# Tuning an antibody Fv against a Variovorax ferredoxin

Target, a non-heme iron oxygenase ferredoxin subunit from Variovorax: MTVRLCQWSDVLEGIPLRVVGPRSRQLAVFRVGEEVYVTEAACTHGRAWLTEGGQQGHHVHCPLHGGVFDVRTGASVSPPCTVALRTYRARVEAGFVNLAAEPTETR

Starting Fv: VH: EVQLVESGAEVKKPGSSVKVSCKASGGTLDRASVSWVRQAPGQGLEWMGGIIPLIGETNYAQKFQGRVTITADRSTSTVYMELSGLRSEDTAVYYCARQDVFKKNWGLDLWGRGTLVTVSS VL: QSVLTQPPSASGTPGQRVTISCSGSSSKMRRRLIYWYQQLPGTAPKLLIYRNDKRPSGVPDRFSGSKSGTSASLAISGLRSEDEADYYCATYDGSSNTWVFGGGTKLTVL

Predicted starting complex, target first:
Amino acid sequence: MTVRLCQWSDVLEGIPLRVVGPRSRQLAVFRVGEEVYVTEAACTHGRAWLTEGGQQGHHVHCPLHGGVFDVRTGASVSPPCTVALRTYRARVEAGFVNLAAEPTETR
Amino acid sequence: EVQLVESGAEVKKPGSSVKVSCKASGGTLDRASVSWVRQAPGQGLEWMGGIIPLIGETNYAQKFQGRVTITADRSTSTVYMELSGLRSEDTAVYYCARQDVFKKNWGLDLWGRGTLVTVSS
Amino acid sequence: QSVLTQPPSASGTPGQRVTISCSGSSSKMRRRLIYWYQQLPGTAPKLLIYRNDKRPSGVPDRFSGSKSGTSASLAISGLRSEDEADYYCATYDGSSNTWVFGGGTKLTVL
Repeated sequence: MTVRLCQWSDVLEGIPLRVVGPRSRQLAVFRVGEEVYVTEAACTHGRAWLTEGGQQGHHVHCPLHGGVFDVRTGASVSPPCTVALRTYRARVEAGFVNLAAEPTETR
Repeated sequence: EVQLVESGAEVKKPGSSVKVSCKASGGTLDRASVSWVRQAPGQGLEWMGGIIPLIGETNYAQKFQGRVTITADRSTSTVYMELSGLRSEDTAVYYCARQDVFKKNWGLDLWGRGTLVTVSS
Repeated sequence: QSVLTQPPSASGTPGQRVTISCSGSSSKMRRRLIYWYQQLPGTAPKLLIYRNDKRPSGVPDRFSGSKSGTSASLAISGLRSEDEADYYCATYDGSSNTWVFGGGTKLTVL
């Protein structure tokens, strides 16, 4: 089961878009060329939205504490690394950014 | 008030190398993405490469790949650009420029005064 | 290959409105941010417009940026003699992590 997050045309390279995902989670949508990446929007280091920080390619910078995360994996790439972002599988389909459903045994 | 202070002008012979420094005075490189941009006399701006000092990641323009090396020393808040195999067409002003990564994609918002490198023919 | 094309020159008289165009050669420009830099004679470039149409603190509101599709424009209203400078558009290519500058436009105030 997929969840529609936003229109692909609303996602600009270099300006992450904050959207509401399942269970009212705040998610960040990133564009790098024709690639889409989705993470949790909140910085793991503190109370800040990653969508308010700078994006350079696959790196997003927390605007409060300067933590750097790789949007492809969620990994913290600034030393010392402590807590990774949660990432979500996403695809662009029919002009929309959609979360891919996770396989489940019995949902 | 952060300023980017570049090293002084240099005169070099063809085939040699030059290493230009760029120090962040009154601040730190931990919030910066630093680029090197050159400008030959009467010509436009040409991006050479950049570094994110906090993580050490570098990227270079294809034209300069193999000739340019950009490094950072975070303890002294200094970025270096070394260009090897100098030719007369490398005569230019070399600028360092910073993007503040705490800000939402403001671009290169702080520039050094530039370093003239002259390659004698 | 992203190329930003600008007219090599532009001119106006004091008080006029002048525009400087910046055209991308790639459809990728539709989704990229455009920046503008002013370079006064003998000085380093200075950020004038970021994220298509935003002005940094200290840039007068007579400077404005706009973008439509693969084209962007810098507009200068109420032209003044001190606006005589070179103007560059630029963009960041996130796939290659490179900056790309336009060829520049020399603005002459007559």

The site is mostly loops and strands, spanning target residues L12–P16, R31–E34 and much of T51–V68, plus V77 and S78. Binder residues are marked VH or VL and numbered sequentially along each chain; unmarked residues belong to the target. Every structure and outcome here is computed, with no binding measured. Each step is compared with the reference, the best design so far.

## Step 1: VL G94R/N97K

Q: What do two new positive charges in CDR-L3 do?

A: They are predicted to weaken binding greatly. Beforehand, the VL G94 backbone hydrogen-bonds to E13, and VL N97 grazes Q56 and G57. Afterwards the model cannot place the Fv reliably, so contacts offer no explanation. The reference stays.

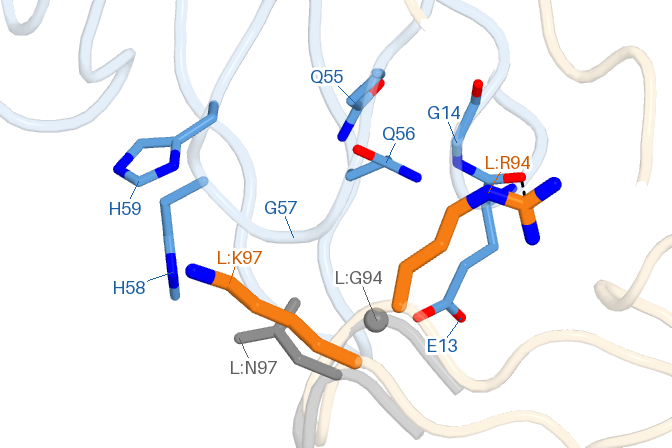
VL G94R/N97K near E13 and Q55–H59, with old side chains gray, new ones orange and target residues blue. Each close-up shows one of several predicted models, with close polar atoms joined by dashes; the text counts only contacts that most of the models share.

## Step 2: VH S33Q / VL Y92L

Q: What happens when two neighbors of Q56 change?

A: The pair is expected to hurt and is dropped. VH S33 loses its hydrogen bond to Q56, VL Y92 its packing there, and VH Q99 and VH N105 their bonds to Q56 and Q55. Other residues move against Q56, but packing probably substitutes poorly for hydrogen bonds to its amide.

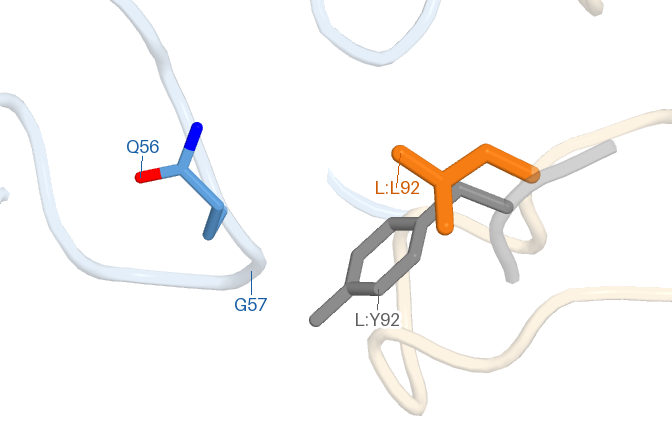
VL Y92L beside Q56 and G57.

## Step 3: VL R51N

Q: Does shortening this CDR-L2 side chain matter?

A: It is predicted to be harmless. The arginine only brushes I15 and the asparagine makes no lasting contact, so little seems to be at stake. The reference is unchanged.

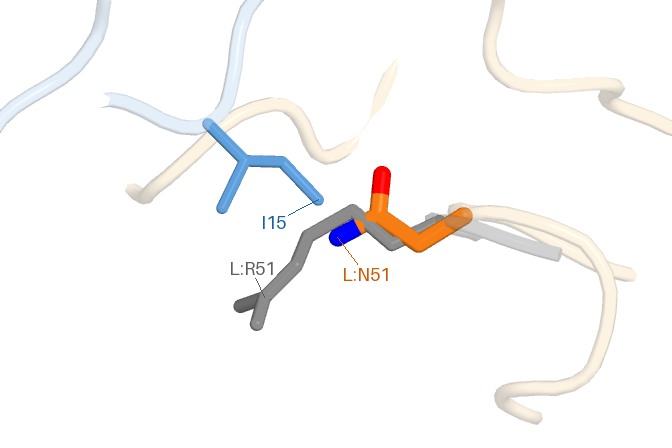
VL R51N beside I15.

## Step 4: VL D93E

Q: How does a longer acid fare here?

A: The calculation has no preference, and the aspartate stays. Either acid puts a negative charge near E13, so any repulsion presumably persists. VH N105 loses its hydrogen bond to the G14 backbone at no evident cost.

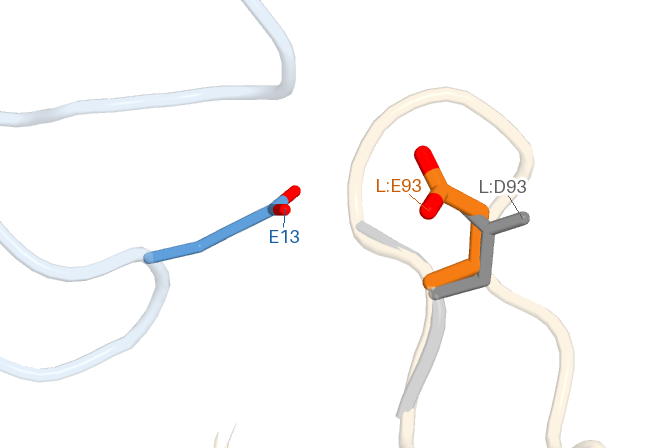
VL D93E beside E13.

## Step 5: VL G94Q

Q: What does glutamine do in place of this glycine?

A: It is predicted to strengthen binding greatly, giving a new reference. Glycine offers only a backbone hydrogen bond to E13. Glutamine lies against E13, V32, Q55 and G57 and hydrogen-bonds to the Q55 and G57 backbone. It probably fills empty space while supplying a neutral partner for exposed peptide groups. Elsewhere, VH K104 gains a salt bridge with E52, while the bonds from VH Q99 to Q56 and VH N105 to G14 disappear.

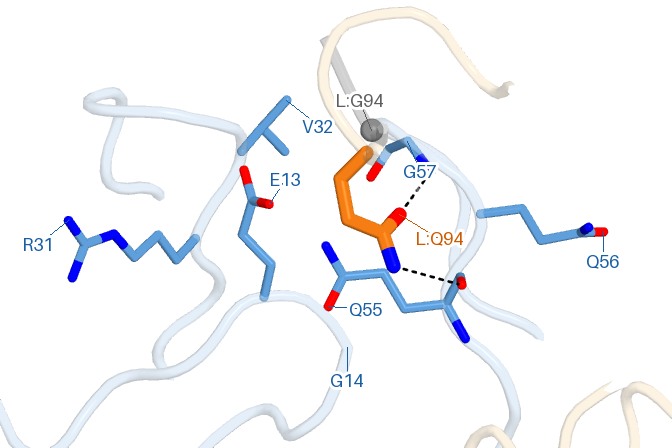
VL G94Q among E13, V32 and Q55–G57.

## Step 6: VH E57L / VL R31Q

Q: What follows from removing two charged side chains?

A: Predicted binding hardly moves, and neither replacement is kept. VH L57 cannot make the glutamate's hydrogen bond to H59. VL Q31 gives up salt bridges with E13 and E34 but retains the backbone bond to E13. It also removes a positive charge near the target's own R31, which may offset the losses.

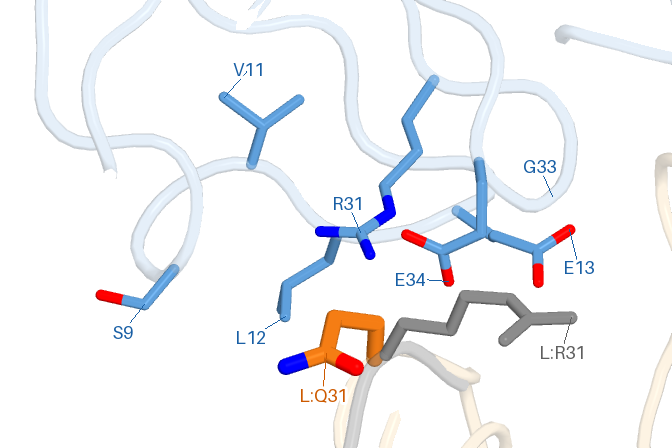
VL R31Q near E13, R31 and E34.

## Step 7: VH V34I

Q: Does an extra carbon in CDR-H1 register?

A: It is expected neither to help nor to hurt. Neither residue makes sustained contact with the target, and the valine stays.

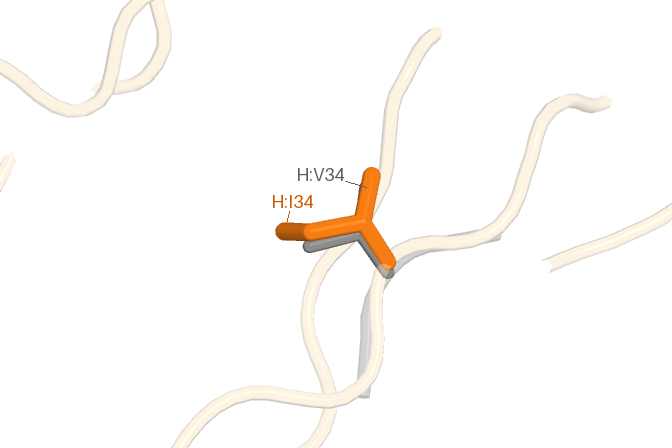
VH V34I, with no target residue close enough to draw.

## Step 8: VH I52T / VL L33V

Q: How do two smaller, branched side chains fare?

A: This design is predicted to bind better and becomes the reference. VH I52 rests against Q56, whereas the threonine hydroxyl hydrogen-bonds to it. VL L33 covers G14 and I15, while valine covers the hydrophobic L12 and I15, and VL R51 now also meets I15. Both replacements make chemical sense, but their contributions cannot be separated.

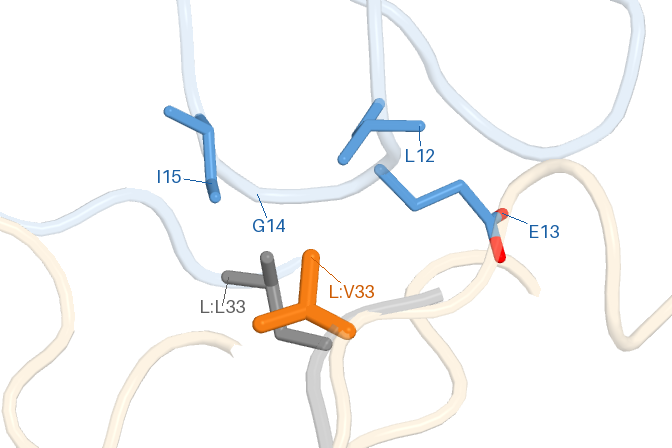
VL L33V beside L12–I15.

## Step 9: VH I55F / VL Y92F

Q: What is the effect of two phenylalanines?

A: The calculation disfavors them, so the reference holds. VH I55 spans V68, V77 and S78, but the ring keeps only V68, suggesting a poorer shape match. VL F92 presses on Q56, which the tyrosine now only skims, and VH T52 loses its bond to Q56. Either replacement could be responsible.

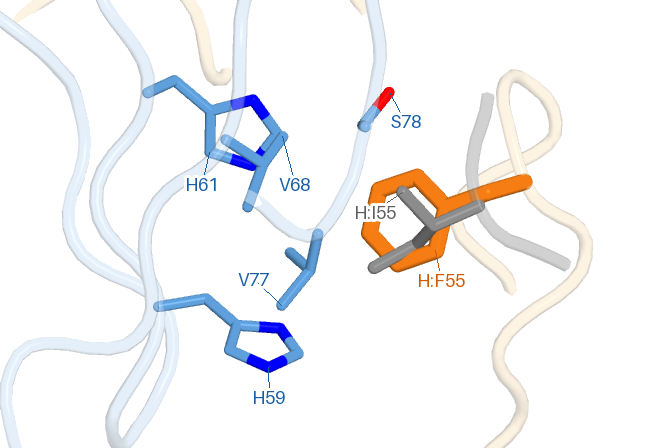
VH I55F near V68, V77 and S78.

## Step 10: VH V34I

Q: What does this replacement do in the current reference?

A: It is again predicted to be harmless and is not adopted. Valine and isoleucine both still lack a stable target contact.

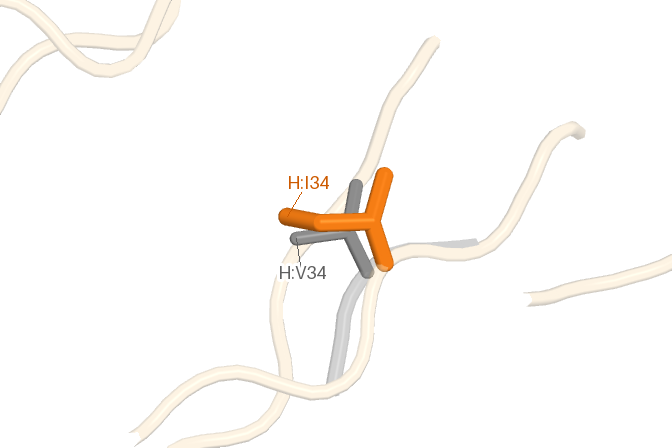
VH V34I, with no target residue within drawing range.

## Step 11: VH N105L

Q: What if this CDR-H3 amide becomes a hydrocarbon?

A: The replacement is predicted to be harmful and is discarded. Leucine adds contact with I15 but cannot make asparagine's hydrogen bond to the Q55 backbone. VH K103 and VH K104 also lose bonds to G54 and P16, suggesting that the asparagine helps seat the whole loop.

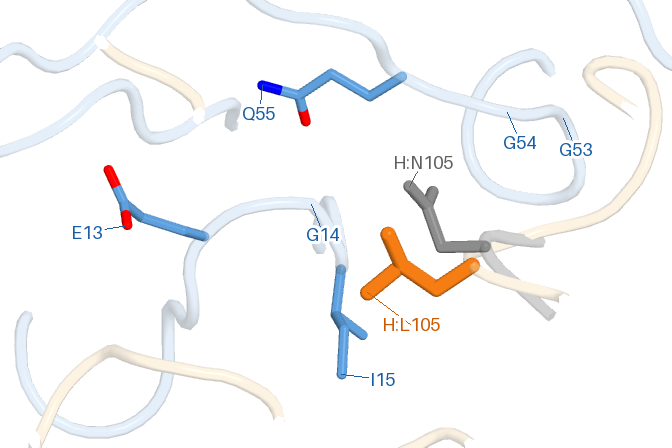
VH N105L near G14, I15 and Q55.

## Step 12: VL Q94Y

Q: How does an aromatic ring compare with the amide?

A: Tyrosine is predicted to bind worse, so glutamine stays. The ring lies along E13, G14 and Q55–G57, but the V32 contact and the hydrogen bond to G57 vanish. VH K103 and VH K104 lose backbone bonds to G54 and E52 as well. Filling this space apparently counts for less without the right shape and polar group.

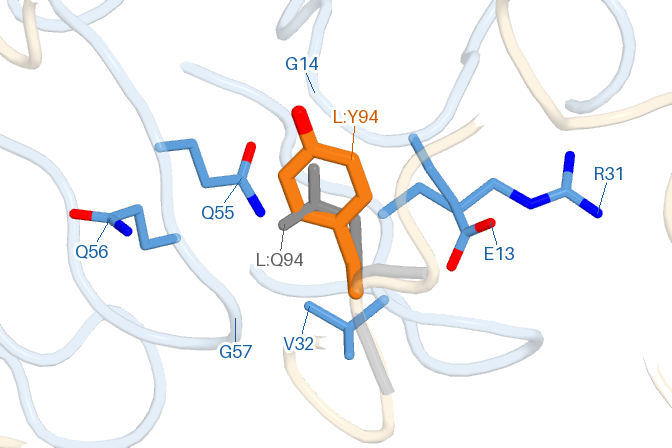
VL Q94Y among E13, G14, V32 and Q55–G57.

## Step 13: VL R30N/Y92W

Q: What comes of shrinking one side chain and enlarging another?

A: Together they are expected to hurt, and both are dropped. VL position 30 only grazes L12 either way, VL W92 leans on Q56, and VL Q94 gains a bond to the Q55 backbone. These contacts do not explain the decline. Every design replacing VL Y92 is disfavored, though each carries a second replacement.

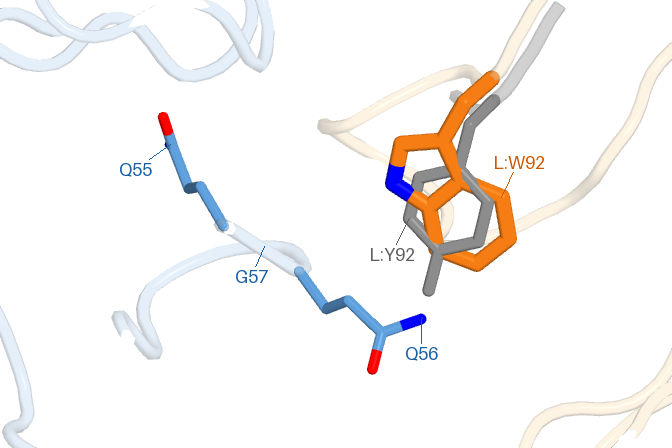
VL Y92W beside Q55–G57.

## Step 14: VL R31Y/S95A

Q: What do tyrosine and alanine change here?

A: The calculation rates this design level with the reference, which stays. VL Y31 loses the salt bridges but preserves the backbone bond to E13 and the contacts with E13, R31 and G33. VL position 95 is peripheral as either serine or alanine.

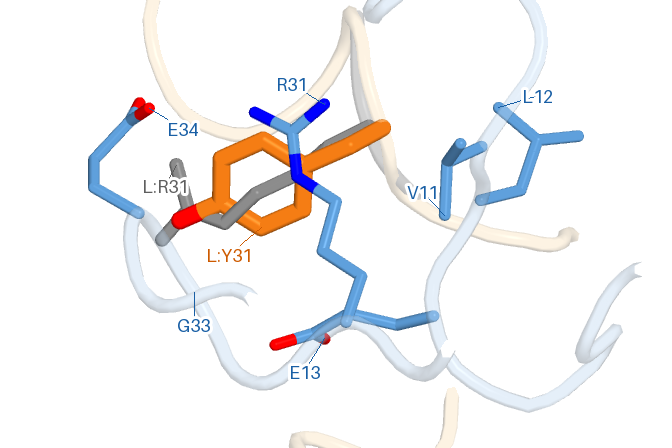
VL R31Y near E13, R31, G33 and E34.

## Step 15: VL S27T

Q: Does an added methyl group matter at this position?

A: No effect on binding is predicted, and the serine stays. It sits at the fringe of the interface by E34, and threonine makes no persistent contact.

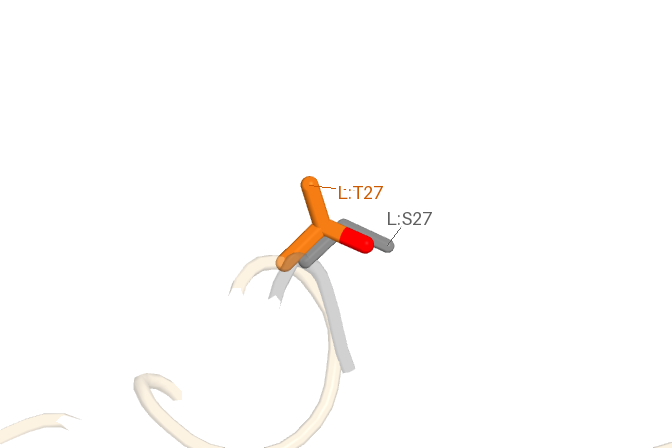
VL S27T, with no target residue near enough to show.

## Step 16: VH L54R

Q: What does a long, basic side chain do in CDR-H2?

A: It is neither favored nor disfavored by the calculation, so it is not kept. Leucine lightly touches G66, V68 and S78, whereas arginine hydrogen-bonds to the backbone of H65, G66 and P79. The cost of desolvating its charge, and the lost contact between VH I55 and V77, may cancel that gain.

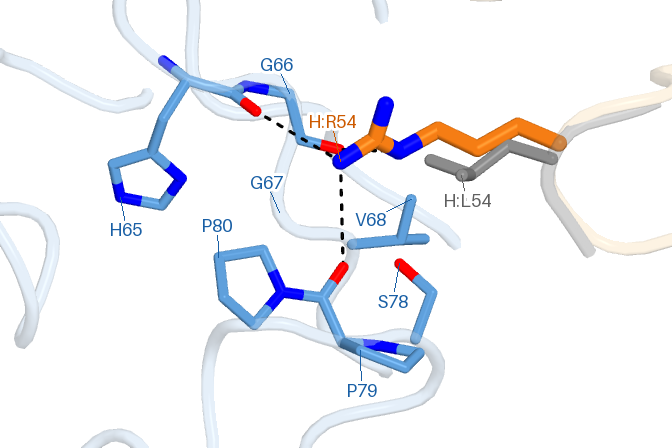
VH L54R near H65, G66, V68 and P79.

## Step 17: VH F102T / VL R31H

Q: What happens when one ring is removed and another introduced?

A: The pair is predicted to be harmless, leaving the reference in place. VH T102 only skims the P63 and G66 surface that phenylalanine covers, while new bonds from VH R31 to the P63 and L64 backbone may compensate. VL H31 keeps the backbone bond to E13 and hydrogen-bonds to the target's R31.

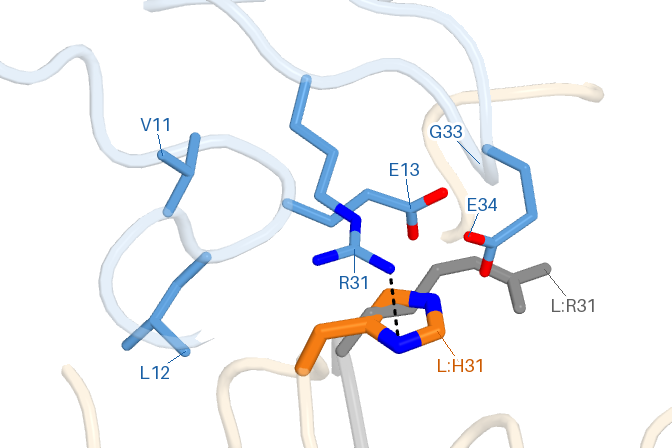
VL R31H near E13, R31 and E34.

## The resulting design

The best design carries VH I52T and VL L33V/G94Q. It is predicted to bind far better than the start, with a confidently modelled interface.

Final Fv: VH: EVQLVESGAEVKKPGSSVKVSCKASGGTLDRASVSWVRQAPGQGLEWMGGITPLIGETNYAQKFQGRVTITADRSTSTVYMELSGLRSEDTAVYYCARQDVFKKNWGLDLWGRGTLVTVSS VL: QSVLTQPPSASGTPGQRVTISCSGSSSKMRRRVIYWYQQLPGTAPKLLIYRNDKRPSGVPDRFSGSKSGTSASLAISGLRSEDEADYYCATYDQSSNTWVFGGGTKLTVL

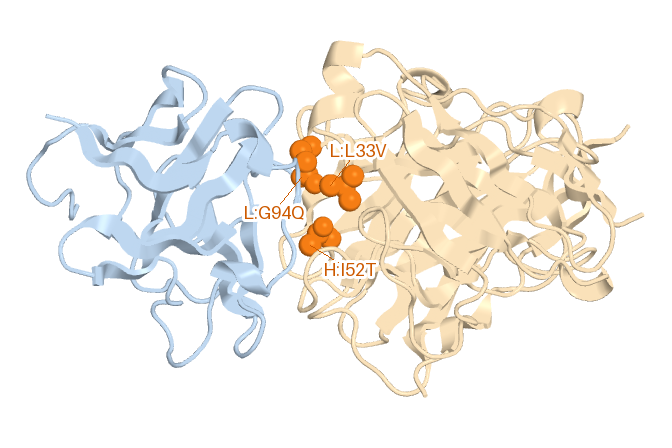
The whole final complex, with the target pale blue, the binder pale orange and side chains that differ from the start as orange spheres.

## What this target wants

The predictions favor neutral polar side chains facing Q55–G57. The clearest cases are glutamine at VL 94 and asparagine at VH 105, both bonding to target backbone. Small hydroxyl residues at VH 33 and VH 52 serve the Q56 side chain, while VH V101, VH K103 and VH K104 hold the backbone at G54 and E52.

Branched hydrophobic residues appear to suit the flanks: valine at VL 33 against L12 and I15, and isoleucine at VH 55 against V68 and V77. That evidence comes from paired replacements, as does the case for keeping VL Y92. VL 31 tolerates varied side chains, all retaining its backbone bond to E13.

The predictions argue against tyrosine at VL 94, leucine at VH 105 and, most strongly, the basic pair at VL 94 and VL 97. Above all, they disfavor trading hydrogen bonds around Q55–G57 for packing alone.